User: What surface does this 69-residue minibinder cover on its target, a TusA family sulfurtransferase from Poseidonia?

Target, possibly one domain of the protein: MAEKKSEVKATHRLDVLGFYCPVPVVKTRQTLHKLTNGDVLEVLADDPETLHDMPLLLNRSQHQLLGIVNENGEIRFTIEVIK

Starting binder: GPPPGGPTDTDLVMEMSKEDRAFLRDSVIAGDLSKETLEKIRAAMERAVKKRPLLRAAMDEMMRELEDQ

Predicted starting complex, target first:
Amino acid sequence: MAEKKSEVKATHRLDVLGFYCPVPVVKTRQTLHKLTNGDVLEVLADDPETLHDMPLLLNRSQHQLLGIVNENGEIRFTIEVIK
Amino acid sequence: GPPPGGPTDTDLVMEMSKEDRAFLRDSVIAGDLSKETLEKIRAAMERAVKKRPLLRAAMDEMMRELEDQ
Repeated sequence: MAEKKSEVKATHRLDVLGFYCPVPVVKTRQTLHKLTNGDVLEVLADDPETLHDMPLLLNRSQHQLLGIVNENGEIRFTIEVIK
Repeated sequence: GPPPGGPTDTDLVMEMSKEDRAFLRDSVIAGDLSKETLEKIRAAMERAVKKRPLLRAAMDEMMRELEDQ
């Protein structure tokens, strides 16, 4: 199996490690408001509630959740900003 | 600019009750930040600020960002 190529490069990163619900989703919303169409936001979180909350947040927006990587208690969300 | 080492929005939400935090979360997720909902969020944050007045700056900043549409 060929190694997955990184097709999307993050233009911005939001580090919310160590923060509890609802801070990660609040900060993600705030950050997405500041970004521009075509930006790619990488959010790094370790609160397991984000696995539930982040997709719900993004499903109600125009932005697109490109992927979730959950390894060793750290969760990385990749989001395409669509405005 | 970044806050000058005072309380952050993390400190604010951690002072809020579990019920108030859940209301904030659900409101943000739903995308329903009507005037009525923002007033309820403000009231929830005012309860935390009453316990810890130094949180007011964090509250004002978070409310400003939530009101920005």

Expert: It covers the target's loop from Gly18 to Pro22, the following helix from Val23 to Lys34, and a helical stretch from Glu49 to Arg60. All structures and binding effects here are computed, and only experiments could confirm them.

User: What does D68Y do?

Expert: The binder's loop residue Asp68 grazes target Arg29 and His33. Predicted binding is about the same, so the starting design remains the current lead. Tyrosine rests against His33, but binder Leu24 loses contact with target Val26, possibly offsetting any gain.

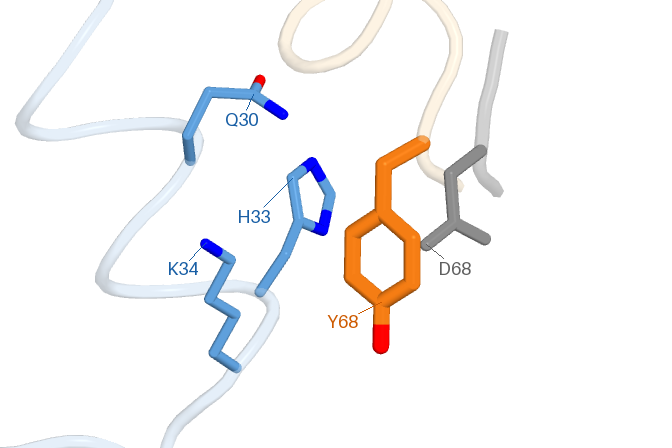
D68Y is shown near target Gln30, His33 and Lys34, with the old side chain gray, the new one orange and target residues blue. In every panel, a dashed line is a polar contact in that particular model; some don't hold up in repeat predictions, and the text doesn't count them.

User: And M14F?

Expert: Met14, in binder helix 1, lies against target Tyr20. The variant is expected to bind similarly and is not kept. Phenylalanine only brushes Tyr20, so the rings apparently find no useful stacking arrangement.

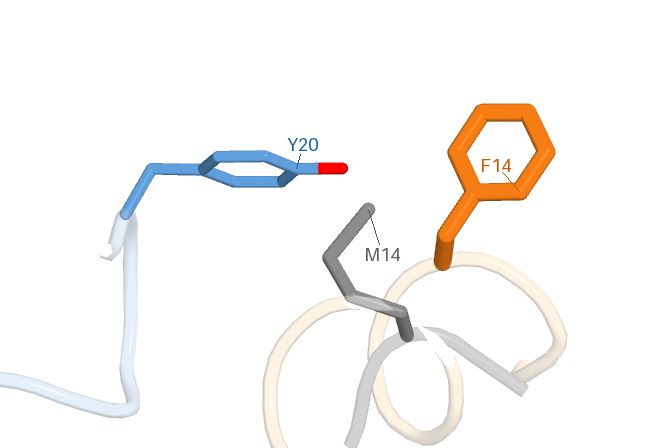
M14F is shown beside target Tyr20.

User: What about L24F?

Expert: Leu24, in binder helix 2, contacts target Pro22 and Val26. The substitution is predicted to improve binding, and this variant becomes the current lead. Phenylalanine touches the same pair, perhaps covering that nonpolar patch more fully. Binder Glu65 also gains a salt bridge to target Lys27, which may contribute.

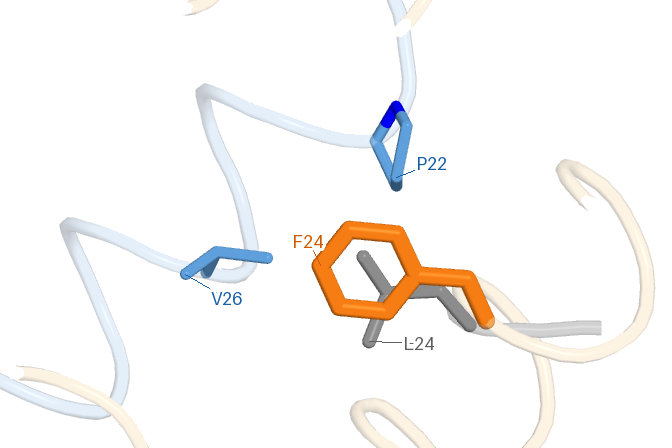
L24F is shown with target Pro22 and Val26.

User: How does F24Y compare?

Expert: Binder Phe24 sits against target Pro22 and Val26. Tyrosine is predicted to weaken binding greatly, so phenylalanine stays. Both contacts persist, but binder Val28 loses target Val25, and binder Leu33 loses target Arg29. The added hydroxyl may fit poorly in these nonpolar surroundings and displace neighboring residues.

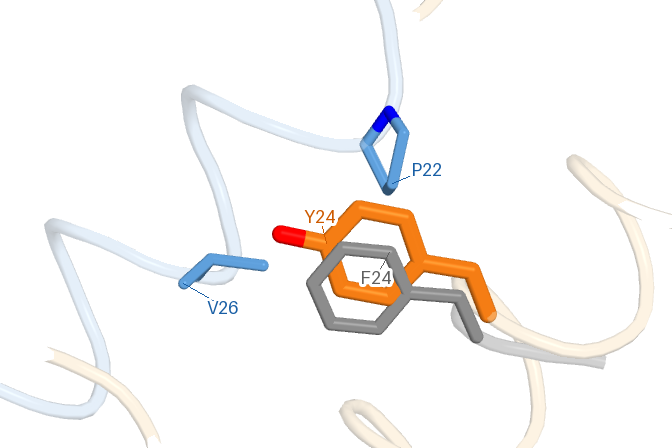
F24Y is shown with target Pro22 and Val26.

User: What happens with T10N and Q69N together?

Expert: In the current lead, Thr10 of helix 1 touches target Tyr20, while the terminal Gln69 skims target Arg29 and His33. This variant is expected to be a much stronger binder, and both substitutions carry forward.

Asn10 hydrogen-bonds to the target backbone at Gly18 and Tyr20 and nestles against Phe19 and Tyr20. Asn69 hydrogen-bonds to target Gln30 and His33 and leans on the latter. Short amides plausibly suit these polar groups, though this variant cannot separate their contributions.

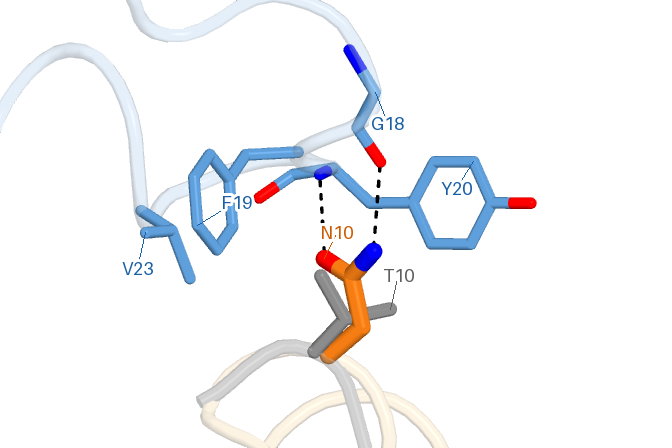
T10N is shown with target Gly18, Phe19, Tyr20 and Val23.

User: And N69D?

Expert: Binder Asn69 holds those hydrogen bonds to target Gln30 and His33. Predicted binding is essentially unchanged, and asparagine stays. Aspartate loses both bonds and only grazes His33, while binder Val28 loses target Arg29. The terminal bonds therefore seem dispensable, pointing indirectly to Asn10 for the earlier gain.

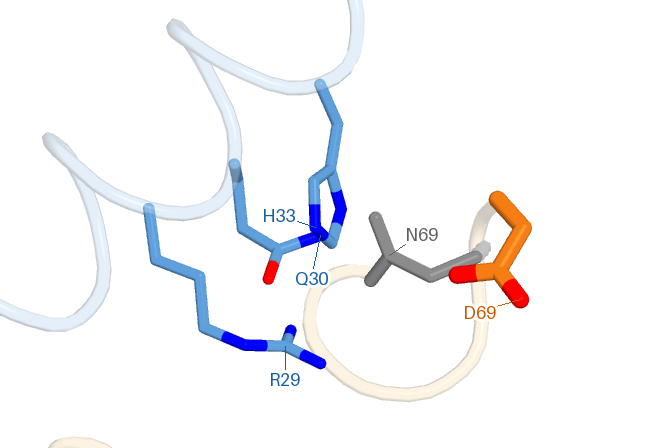
N69D is shown near target Arg29, Gln30 and His33.

User: What about R25K with L66A?

Expert: Arg25, in binder helix 2, lies along target Cys21, Pro22 and Asp53. Leu66, in binder helix 4, lightly touches target Val26, Arg29 and Gln30. The pair is predicted to impair binding severely and is dropped.

Lysine keeps those neighbors and forms salt bridges with target Glu49 and Asp53, while alanine only brushes Arg29. Binder Glu65 gains contact with target Gln30, and binder Asn69 hydrogen-bonds to target Arg29. These contacts do not explain the loss, and neither substitution can be blamed alone.

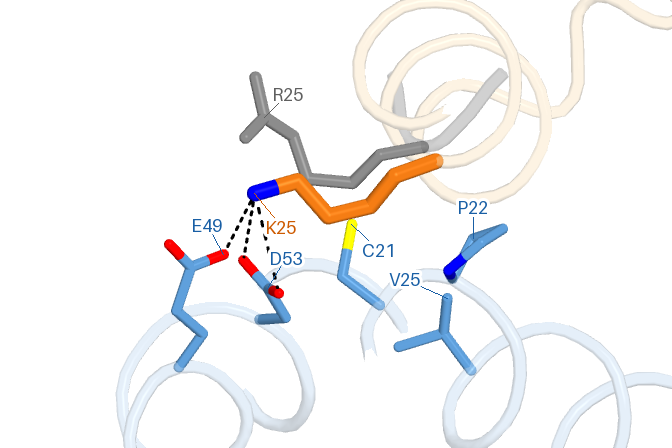
R25K is shown with target Cys21, Pro22, Val25, Glu49 and Asp53.

User: How does V28M fare?

Expert: Val28, in binder helix 2, fits against target Val25, Val26 and Arg29. The variant is expected to be a weaker binder, so valine stays. Methionine retains only Val26, suggesting that a compact, branched side chain fills this spot better than a long, flexible one.

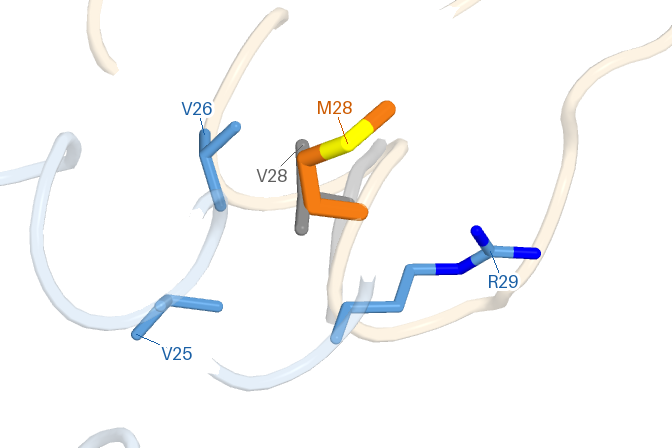
V28M is shown among target Val25, Val26 and Arg29.

User: And R21V?

Expert: Arg21, in binder helix 2, makes only glancing contact with target Cys21 and Pro22 in the current lead. Modelled binding hardly changes, and arginine is retained. Valine touches the same pair just as lightly, so this side chain probably contributes little here.

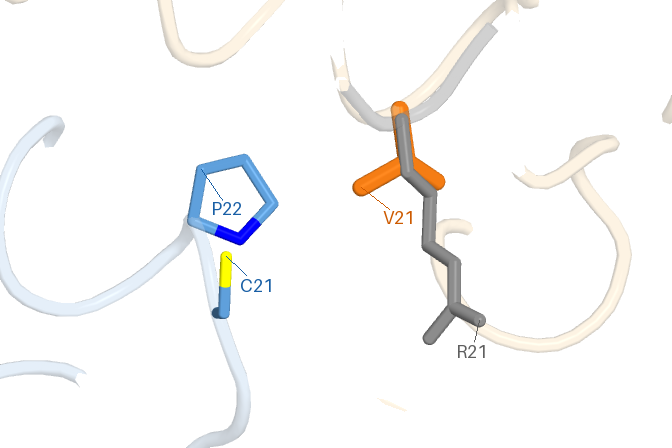
R21V is shown beside target Cys21 and Pro22.

User: What does the reversal F24L do?

Expert: Binder Phe24 covers target Pro22 and Val26. Leucine is predicted to bind about equally well, and the current lead keeps phenylalanine. Leucine holds only Pro22, while binder Glu65 gains contact with target Gln30. The ring's earlier advantage thus appears to depend on the surrounding sequence.

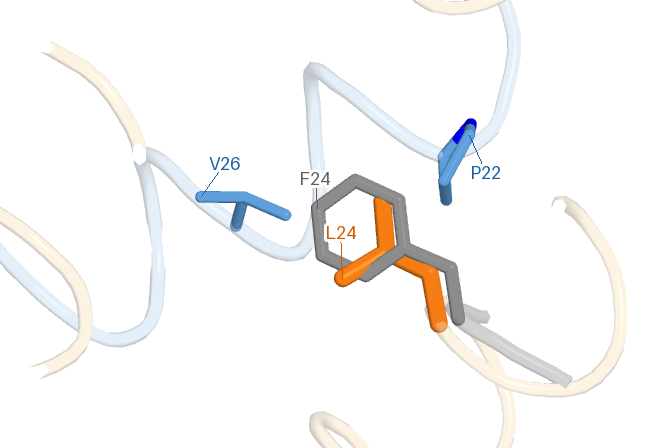
F24L is shown with target Pro22 and Val26.

User: And F24S?

Expert: This again replaces the binder's ring over target Pro22 and Val26. Serine is predicted to weaken binding and is not adopted. It touches only Pro22, although binder Leu66 picks up Val26. Since leucine also loses Val26 without a penalty, the likelier cause is serine's small size and polarity.

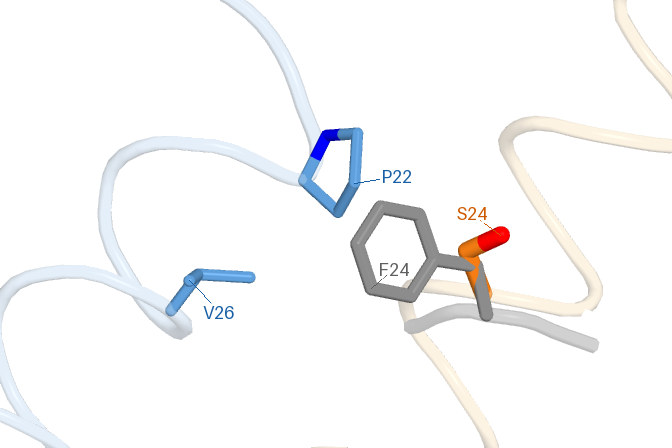
F24S is shown with target Pro22 and Val26.

User: What about D9L?

Expert: Asp9, in binder helix 1, contacts target Phe19 and Val23 and forms a salt bridge with Lys27. Leucine is predicted to strengthen binding and joins the current lead.

It keeps only Val23, where a nonpolar side chain may be easier to bury than a charged one. Shifts elsewhere could also matter: binder Arg21 gains a hydrogen bond to the backbone of target Cys21, and binder Leu66 meets target Val26, though binder Val13 loses Val23.

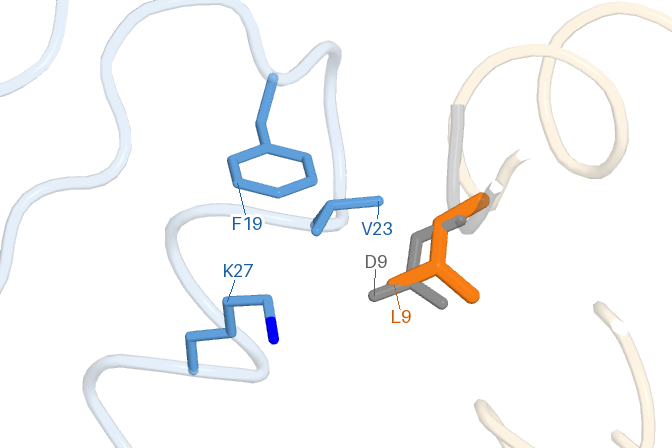
D9L is shown with target Phe19, Val23 and Lys27.

User: What comes of V13L with E65R?

Expert: Val13, in binder helix 1, touches target Pro22. Glu65, in binder helix 4, has a salt bridge to target Lys27 and a backbone hydrogen bond with target Gln30. The variant is expected to be a far weaker binder and is set aside.

Leu13 reaches target Pro22 and Val23, while binder Leu9 shifts from Val23 to target Phe19. Arg65 rests against Gln30 but puts positive charge near Lys27. Repulsion is a plausible cause, though crowding by Leu13 could contribute.

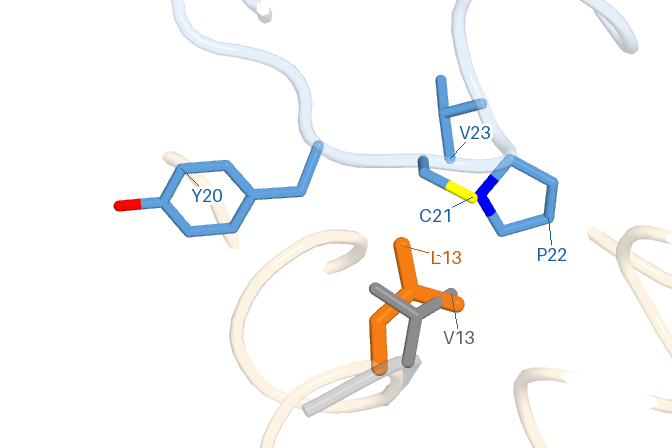
V13L is shown with target Tyr20, Cys21, Pro22 and Val23.

User: And I29L?

Expert: Ile29, in binder helix 2, meets target Asp53 and Leu56. Predicted binding stays level, so isoleucine remains. Leucine adds target Val25 and Leu57, and binder Asp68 gains a backbone hydrogen bond with target Gln30. Either branched side chain seems adequate, with the extra contacts bringing no evident benefit.

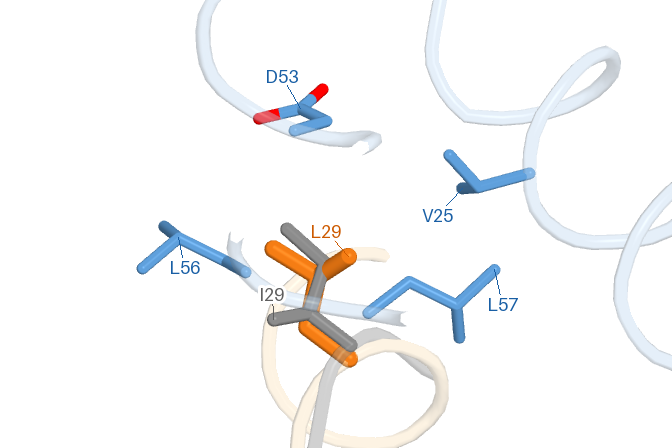
I29L is shown among target Val25, Asp53, Leu56 and Leu57.

User: How about M14G with M62W?

Expert: Binder Met14 leans on target Tyr20, while Met62, in binder helix 4, skims target Val23 and Val26. Together the substitutions are predicted to impair binding greatly, and neither is kept.

Glycine makes no lasting target contact, and tryptophan presses against target Val26 and Lys27. Binder Val13 regains Val23, but the binder loses Glu65's bridge to Lys27, Arg21's bond to Cys21 and Leu66's contact with Val26. Glycine may destabilize helix 1, tryptophan may crowd its neighbors, or both.

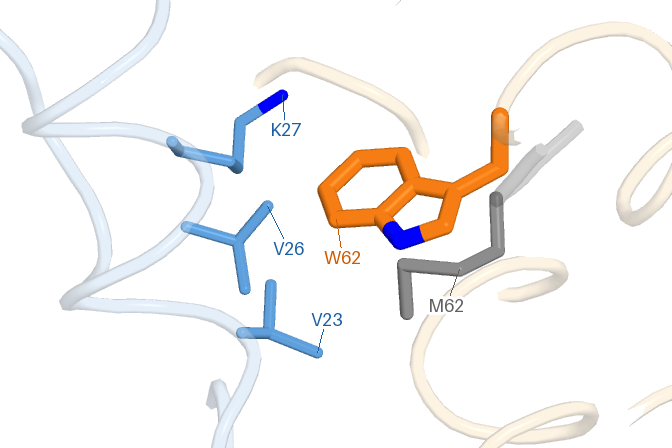
M62W is shown with target Val23, Val26 and Lys27.

User: What about L9R with L33M?

Expert: Binder Leu9 touches target Val23, and the binder's loop residue Leu33 lies against target Arg29. This pair is predicted to weaken binding, leaving the current lead in place. Arginine contacts target Phe19, Val23 and Lys27, bringing like charges together, while methionine only grazes Arg29. Either repulsion from Lys27 or looser loop packing could be responsible.

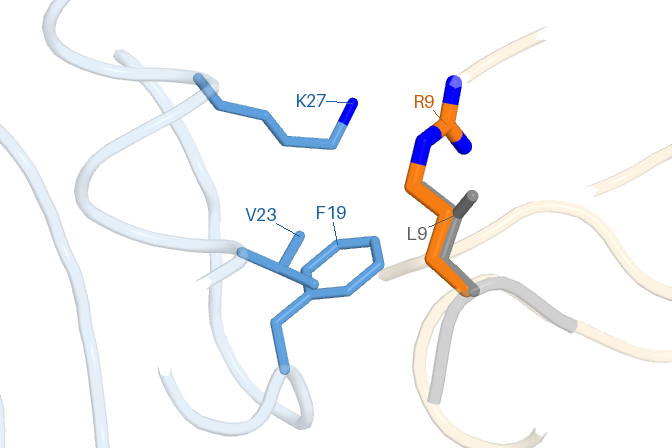
L9R is shown with target Phe19, Val23 and Lys27.

User: Which design comes out best overall?

Expert: The one carrying D9L, T10N, L24F and Q69N. It is expected to be a much stronger binder than the starting design, and its interface is predicted with confidence.

Final binder: GPPPGGPTLNDLVMEMSKEDRAFFRDSVIAGDLSKETLEKIRAAMERAVKKRPLLRAAMDEMMRELEDN

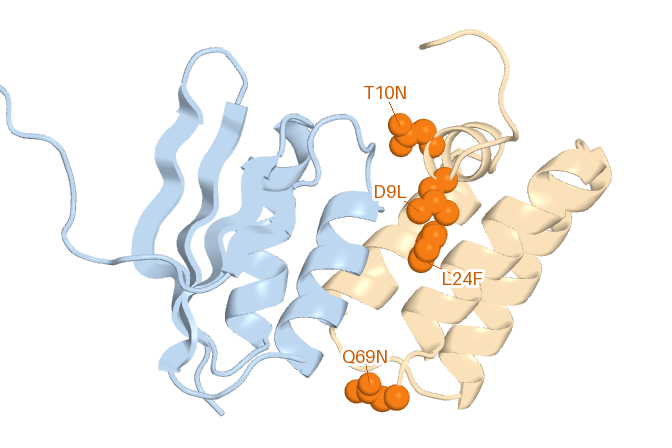
The final complex is shown with the target pale blue, the binder pale orange and side chains that differ from the start as orange spheres.

User: So what does this target want from a binder?

Expert: The predictions favor nonpolar cover for target Pro22, Val23, Val25 and Val26. On the binder, that means leucine at 9, phenylalanine or leucine at 24 and compact valine at 28, with isoleucine or leucine at 29 against target Leu56. They also appear to favor asparagine at 10, bonding to the target loop's backbone.

Paired substitutions give more tentative support for keeping binder Val13, Met14, Arg25, Leu33, Met62 and Leu66, along with Glu65 opposite target Lys27. Binder positions 21, 68 and 69 tolerate the substitutions tried.

The predictions disfavor tyrosine or serine at 24 and methionine at 28. Less certainly, they argue against positive charge near target Lys27, and against combining glycine at 14 with tryptophan at 62.